Editing a minibinder against flavodoxin

The target was flavodoxin from Gammaproteobacteria.

Target sequence: MKKIGIFYGSDTGNTEKIAYKIHKQLGKNNSKIFDISDSSLKKIKKFNILFFGIPTWYYGELQCDWPDSLSILKKIDLKNKIIALFGCGDQKDYSEYFCDSIGIMYDILKKKNAKLVGKWSTKNYKYEYSKAQKNKSYFFGLPIDEDNQSKLTNKRIKKWLQLVIQEINNILKNNFLHK

Starting binder sequence: GISKEEYDKRVEEYKELLREAVQAGDKKKLVEVKKKFEAFLKKYIDDTSGANKDGAENQLQMLYLFVEVILNE

In silico complex, binder last:
Amino acid sequence: MKKIGIFYGSDTGNTEKIAYKIHKQLGKNNSKIFDISDSSLKKIKKFNILFFGIPTWYYGELQCDWPDSLSILKKIDLKNKIIALFGCGDQKDYSEYFCDSIGIMYDILKKKNAKLVGKWSTKNYKYEYSKAQKNKSYFFGLPIDEDNQSKLTNKRIKKWLQLVIQEINNILKNNFLHK
Amino acid sequence: GISKEEYDKRVEEYKELLREAVQAGDKKKLVEVKKKFEAFLKKYIDDTSGANKDGAENQLQMLYLFVEVILNE
């Protein structure tokens, strides 16, 4: 049985590439990967641990497959599902919209009572503004910049996944060991 | 099948048994309780439909994930 569902939208291939790197690092026997353009969003309900890959498209907009899928997502019960967000952006050329899609999706999922994990430090990013920020120190998910910082991508994914798995394990233990 | 209210009560009873096994460090008991809880959940899933079935399927996945975490500590 696959424990983790990875769902991604991608229009340039970068978010797809990152999703497959995450899939490989989690172990191909532990996760199943879905392209949301294949009408796969109904399968979200089959997973309690989810990774959503959301590129920031054009001036801070969600990639187009995600907006069409939002009506489906709003109908799925996400309460207590554990969700980590990642996305590709360009901190230099789109500095005022850096990975805004992570922030937009975070707000939607929070309203659905999902348990969001995978905050990531803003350290070593340089941008003007991002809706993905929780505060000055943290993003709500993992921003990946293949245009300007591609050499950091593998290290960022590896460390982020270690942190996400720790958070998931703590939530699982608390769910069963606390009332 | 049983009512949703009885299902919720039984789920909480099984969770208490899991907590007791973990607190005691008793991995044999943990696996024993996990098997009983699993059987209960599978029966309810077979007997139920809609949102209640989906919830029980999710509870079963959470049970497997939890036990794996404890056994690997």
């Amino acid at each position: 049985m696959k424990k983790i569902g990875i769902f991604y939208g991608s229009d340039t291939g970068n978010t797809e590439k990152i999703a497959y790197k995450i899939h490989k690092q989690l172990g191909k026997n532990n996760s199943k990967i879905f392209d949301i353009s294949d009408s796969s969003l109904k399968k979200i309900k089959k997973f309690n641990i989810l990774f959503f890959g959301i590129p920031t498209w054009y001036y801070g907009e969600l990639q187009c497959d995600w907006p069409d899928s939002l009506s489906i997502l709003k109908k799925i019960d996400l309460k207590n599902k554990i969700i980590a967000l990642f996305g590709c952006g360009d901190q230099k050329d789109y500095s005022e919209y850096f990975c805004d899609s992570i922030g937009i999706m975070y707000d939607i999922l929070k309203k659905k009572n999902a348990k969001l994990v995978g905050k990531w430090s803003t350290k070593n990013y340089k941008y003007e503004y991002s809706k993905a920020q929780k505060n000055k120190s943290y993003f709500f998910g993992l921003p990946i910049d293949e245009d300007n910082q591609s050499k950091l991508t593998n290290k960022r994914i590896k460390k982020w996944l270690q942190l996400v798995i720790q958070e998931i394990n703590n939530i699982l233990k608390n769910n069963f060991l606390h009332k | 099948g049983i009512s949703k209210e009885e299902y919720d009560k039984r789920v909480e009873e099984y969770k208490e048994l899991l907590r007791e096994a973990v607190q005691a460090g008793d991995k044999k008991k943990l696996v024993e309780v996990k098997k009983k809880f699993e059987a209960f959940l599978k029966k309810y899933i077979d007997d139920t439909s809609g949102a209640n079935k989906d919830g029980a399927e999710n509870q079963l996945q959470m049970l497997y994930l939890f036990v794996e975490v404890i056994l690997n500590e």

All structures and binding outcomes described here were predicted by computer, and none was measured in an experiment.

The first trial made the edit K34A in the binder's second helix, where the lysine had no lasting contact with the target. Predicted binding was reduced, so the starting design remained the incumbent, the best design so far. The alanine only grazed target L177, and the binder sat differently on the target. The local contacts did not explain the loss.

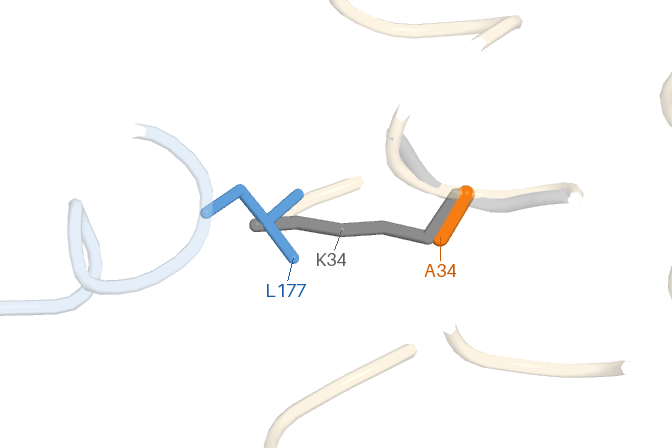
K34A near target L177, with the old binder laid onto the new pose, the old side chain in gray, the new one in orange and the target in blue. Only one of the repeated predictions is pictured each time, with dashes for its possible hydrogen bonds; the discussion ignores those that don't recur across predictions.

Trial 2, E68D, shortened a third-helix glutamate that lay against target K3 and formed a salt bridge with it. Predicted binding was essentially unchanged, and the edit was not kept. The aspartate had no persistent target contact. A direct salt bridge therefore seemed dispensable, perhaps because a negative charge remained near the lysine.

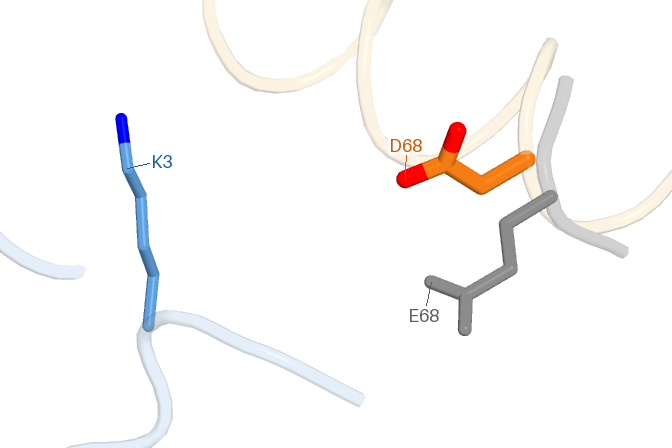
E68D beside target K3.

In trial 3, L65E replaced a third-helix leucine that rested against target K3, I49 and L172. The variant was predicted to bind more weakly. The glutamate still met K3 and L172 but lost I49. Binder Q61 also lost a hydrogen bond to target N48, and binder M62 shifted from target L172 to N175. A charge was probably costly beside these hydrophobic residues, where it would have to shed some water.

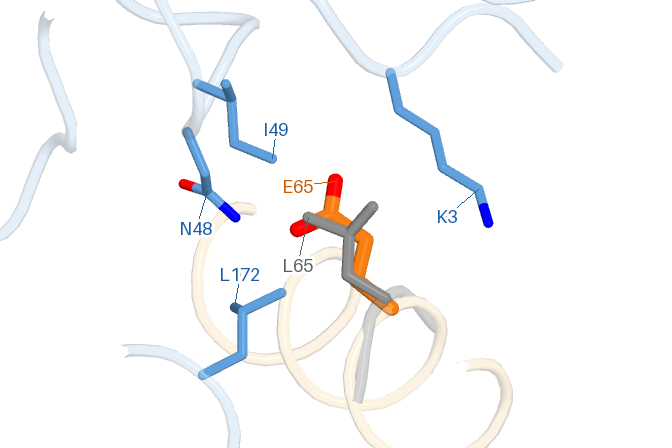
L65E among target K3, N48, I49 and L172.

Trial 4 changed the same leucine to its isomer with L65I. This also reduced predicted binding. The isoleucine touched target K3 and L172 but not I49, and binder L63 lost contact with target F176. Isoleucine branches closer to the backbone than leucine, a shape that may have fitted this helical site less well.

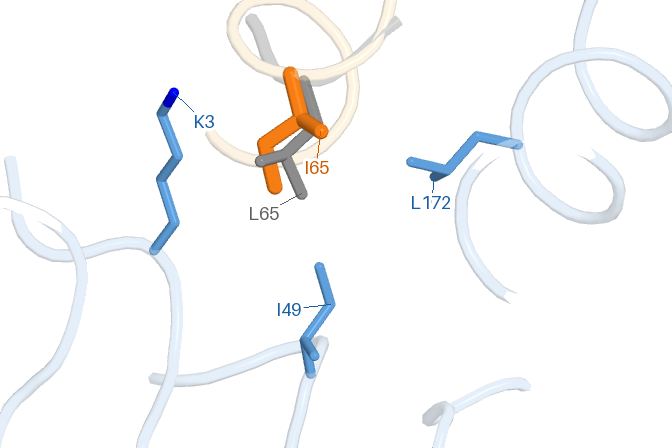
L65I with target K3, I49 and L172.

Trial 5, E68Q, put a neutral amide in place of the acid paired with target K3. Predicted binding fell, although the glutamine formed a hydrogen bond to K3. Set beside the tolerated aspartate, this suggested that negative charge mattered more here than direct contact.

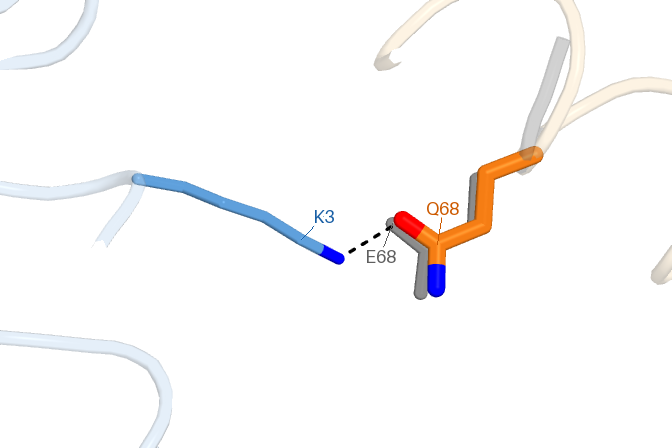
E68Q beside target K3.

In trial 6, V33I enlarged a second-helix valine that had no regular contact with the target. Predicted binding stayed about the same, and the incumbent was retained. The isoleucine did not engage the target either, which probably explained the lack of effect.

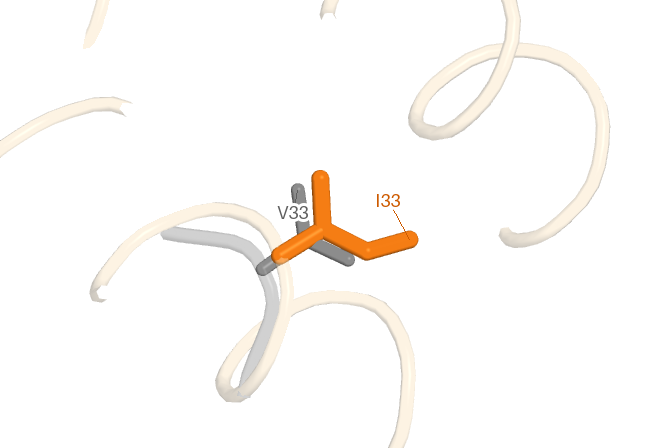
V33I, with no target residue near enough to draw.

Trial 7, L65Q, returned to the leucine lying against target K3, I49 and L172. Predicted binding improved, and the variant became the incumbent. The glutamine kept those contacts and added a hydrogen bond to target N48. Binder Q61 gave up a hydrogen bond to that asparagine, while binder M62 gained contact with target N175. Glutamine likely suited this partly polar site because its methylene groups could pack while its uncharged tip formed a hydrogen bond.

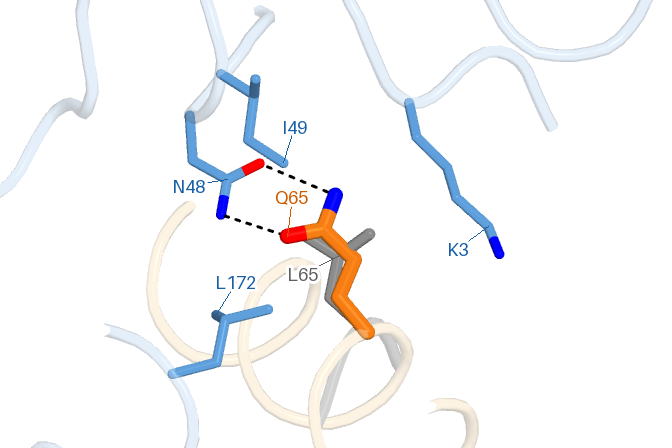
L65Q among target K3, N48, I49 and L172.

Trial 8 made the edit Q59M in the third helix, where the glutamine only brushed target N175 and F176. The design was predicted to bind more tightly, so this edit was carried forward with L65Q. The methionine settled against target F176. Its flexible, nonpolar side chain probably covered the aromatic ring better than an amide could.

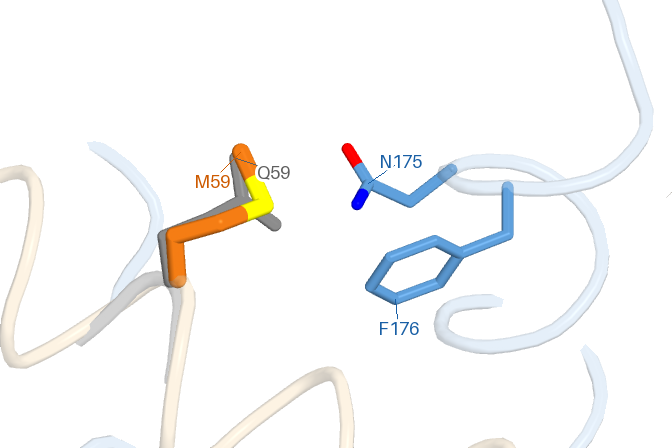
Q59M near target N175 and F176.

In trial 9, Q65F replaced the glutamine that touched target K3, I49 and L172 and hydrogen-bonded to N48. Predicted binding was greatly reduced. The phenylalanine kept the packing partners but could not make the hydrogen bond. Binder N58, Q61 and M62 made new contacts with target N48, and M62 left target N175. The lost bond and the bulk of a rigid ring may both have contributed.

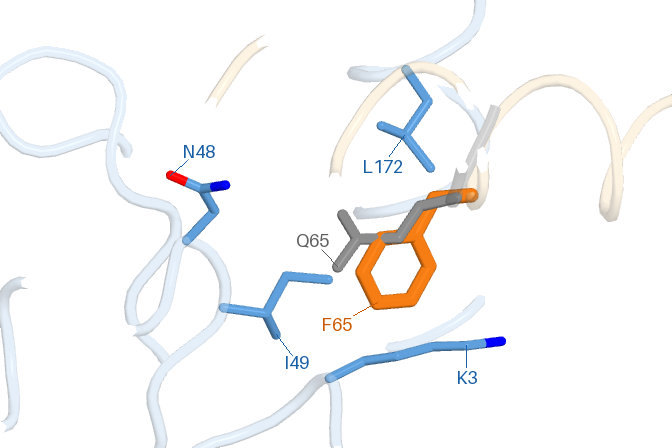
Q65F among target K3, N48, I49 and L172.

Trial 10, I70V, trimmed a third-helix isoleucine that made only glancing contact with target K173. Weaker binding was predicted. The valine had no sustained target contact, and binder Q65 no longer lay against target K3. The larger side chain may have helped position its neighbours, although its own contact explained little.

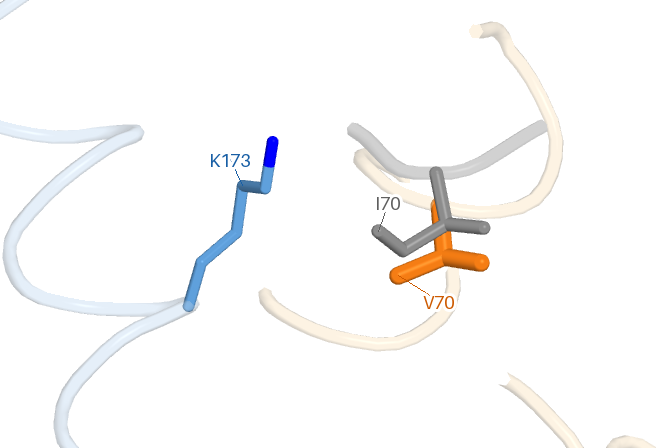
I70V near target K173.

Trial 11 moved to the first helix with K15Q. The lysine had hydrogen-bonded to the backbone of target N175 and lain against F176. Predicted binding dropped sharply. The variant could not be placed reliably on the target, so no new contacts could be read. Lysine's combination of a long hydrocarbon stem and a compact charged tip may have been important.

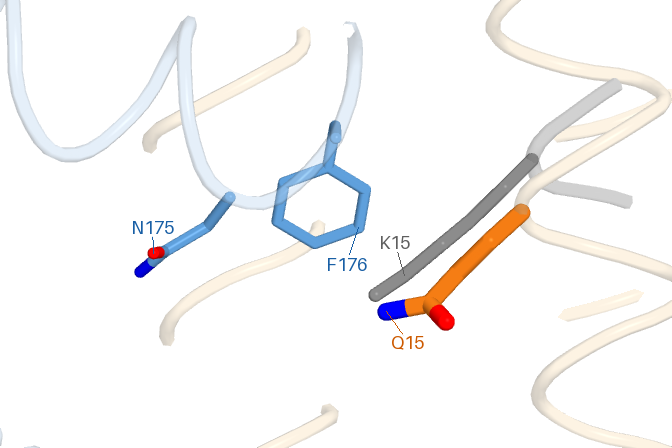
K15Q with target N175 and F176.

In trial 12, M62Q changed a third-helix methionine nestled against target L172, N175 and F176. This variant was predicted to bind far more weakly. Of those partners, the glutamine kept only F176. The first helix's contacts slid along too, with binder K15 moving its hydrogen bond from the backbone of target N175 to that of F176, and binder L18 and R19 moving from target F176 to L177. A polar amide was probably a poor substitute in this largely hydrophobic spot.

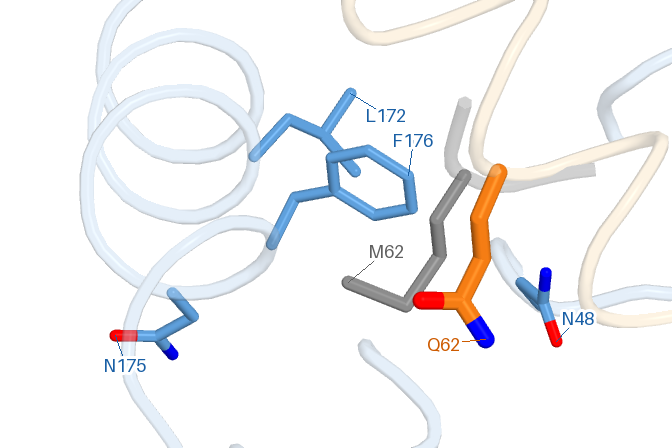
M62Q among target N48, L172, N175 and F176.

Trial 13, V69L, lengthened a third-helix valine in contact with target N169 and K173. Predicted binding was improved, and the edit joined L65Q and Q59M in the incumbent. The leucine had the same partners, and the gain came despite binder D54 now lying near the similarly charged target D77. Leucine may have filled the space better or favored the helix more than valine, but the contacts alone did not settle the reason.

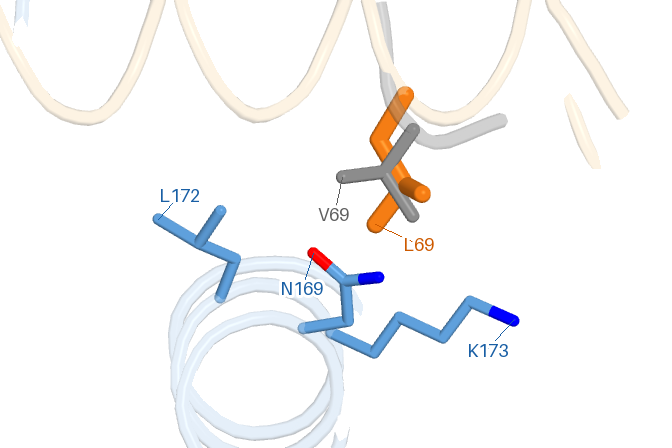
V69L with target N169, L172 and K173.

Trial 14 was Q65I. In this incumbent, the glutamine hydrogen-bonded to target N48 and rested on I49 and L172. The edit reduced predicted binding. The isoleucine touched target K3, I49 and L172 but lacked the hydrogen bond. Binder N58, Q61 and M62 gained contacts with target N48, while binder M62 lost target N175 and binder F66 lost target K173. As with phenylalanine, nonpolar packing apparently could not make up for the amide.

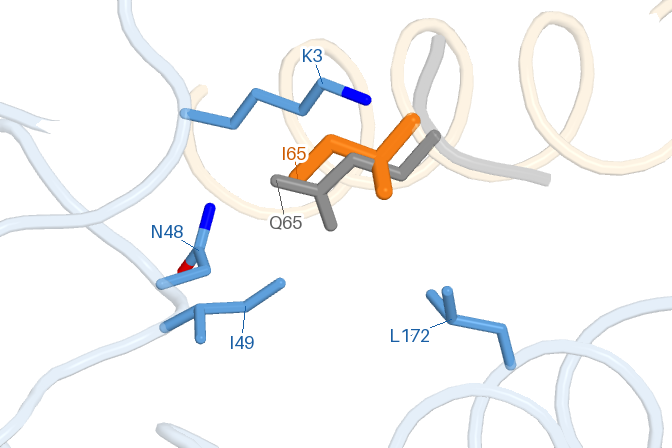
Q65I among target K3, N48, I49 and L172.

Trial 15 applied M62Q to the incumbent that now carried V69L, in which the methionine still met target L172, N175 and F176. Predicted binding was reduced. This time the glutamine lay against target N48, L172 and F176 and hydrogen-bonded to N175. Even with that bond, burying an amide seemed less favorable than burying methionine.

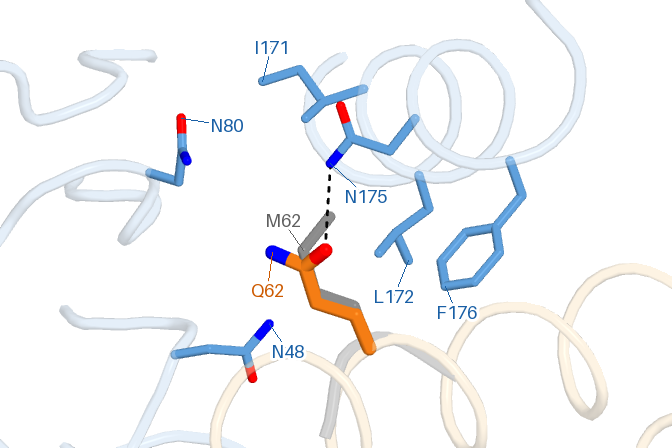
M62Q among target N48, N80, I171, L172, N175 and F176.

In trial 16, N58L replaced a third-helix asparagine that skimmed target N48, N80 and K81. The result was predicted to bind more weakly, even though the leucine made firmer contact with target N48. These neighbours were all polar, so a hydrophobic side chain probably had little to gain among them.

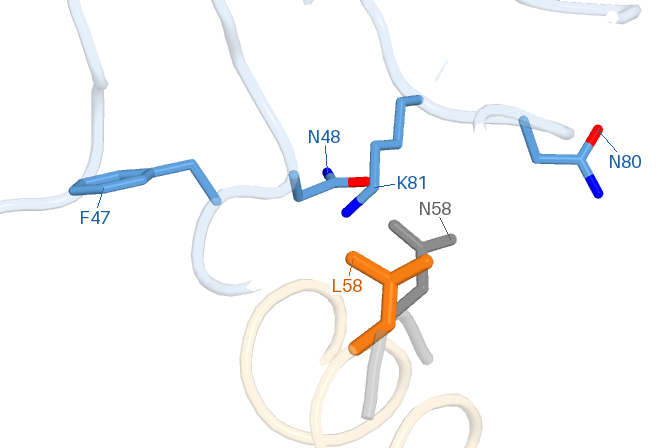
N58L near target F47, N48, N80 and K81.

Trial 17, K15R, exchanged one positive residue for another at the site touching target F176 and the backbone of N175. Predicted binding declined. The arginine preserved the backbone hydrogen bond but lost the contact with F176. Charge alone appeared insufficient, and lysine's fit against the ring probably mattered as well.

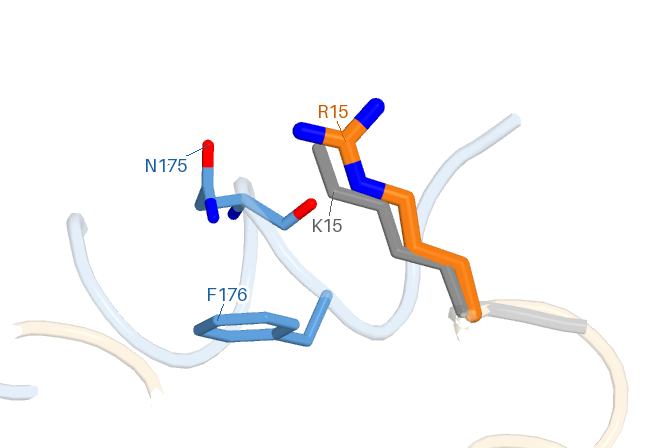
K15R with target N175 and F176.

Trial 18, E73Y, altered the binder's C-terminal residue, a loop glutamate that formed a salt bridge with target K173. A large reduction in predicted binding followed. No dependable bound arrangement emerged, leaving the tyrosine's contacts unknown. Loss of the charge pair was a plausible cause, though the added ring could also have played a part.

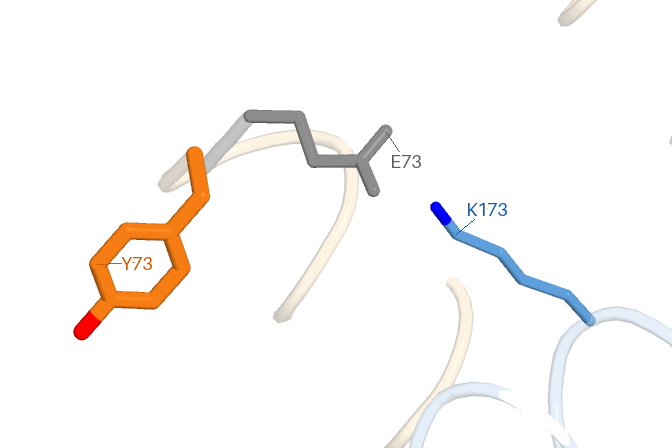
E73Y near target K173, with the variant laid onto the earlier design's pose.

The best design overall was the incumbent from trial 13, carrying Q59M, L65Q and V69L. It was predicted to bind far more tightly than the starting design, and its interface was modelled with confidence.

Final binder sequence: GISKEEYDKRVEEYKELLREAVQAGDKKKLVEVKKKFEAFLKKYIDDTSGANKDGAENMLQMLYQFVELILNE

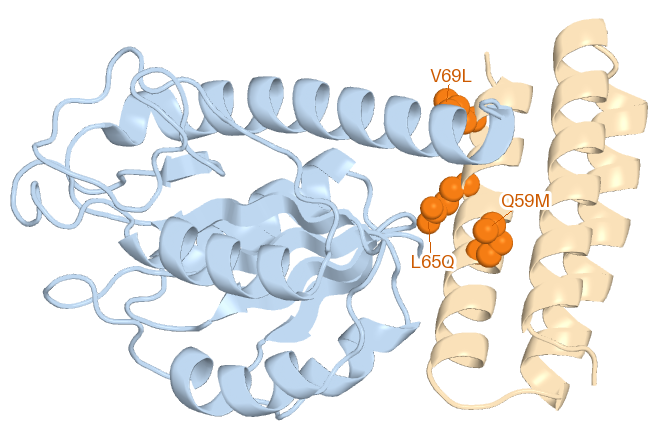
The whole final complex, with the target in pale blue, the binder in pale orange and the side chains that differ from the start as orange spheres.

For this target, the predictions favored hydrophobic cover over the helix bearing L172, F176 and L177. Binder L18, F37, M59, M62, L63 and F66 gathered around target F176, while binder R19, V22 and F66 met target L177. On the binder, methionine was preferred to glutamine at both 59 and 62, and leucine at 69 and isoleucine at 70 were each preferred to valine.

Around that core, the predictions favored specific polar side chains. Glutamine at binder 65 reached both target N48 and the hydrophobic I49 and L172, next to binder Q61 and its hydrogen bonds to the target backbone at K46 and N48. Lysine at binder 15 linked target N175 and F176, and acids at binder 68 and 73 faced target K3 and K173. The changes to avoid, as modelled, were removing those negative charges, replacing K15 even with arginine, putting leucine at the polar position 58, and placing an acidic, beta-branched or aromatic residue at 65.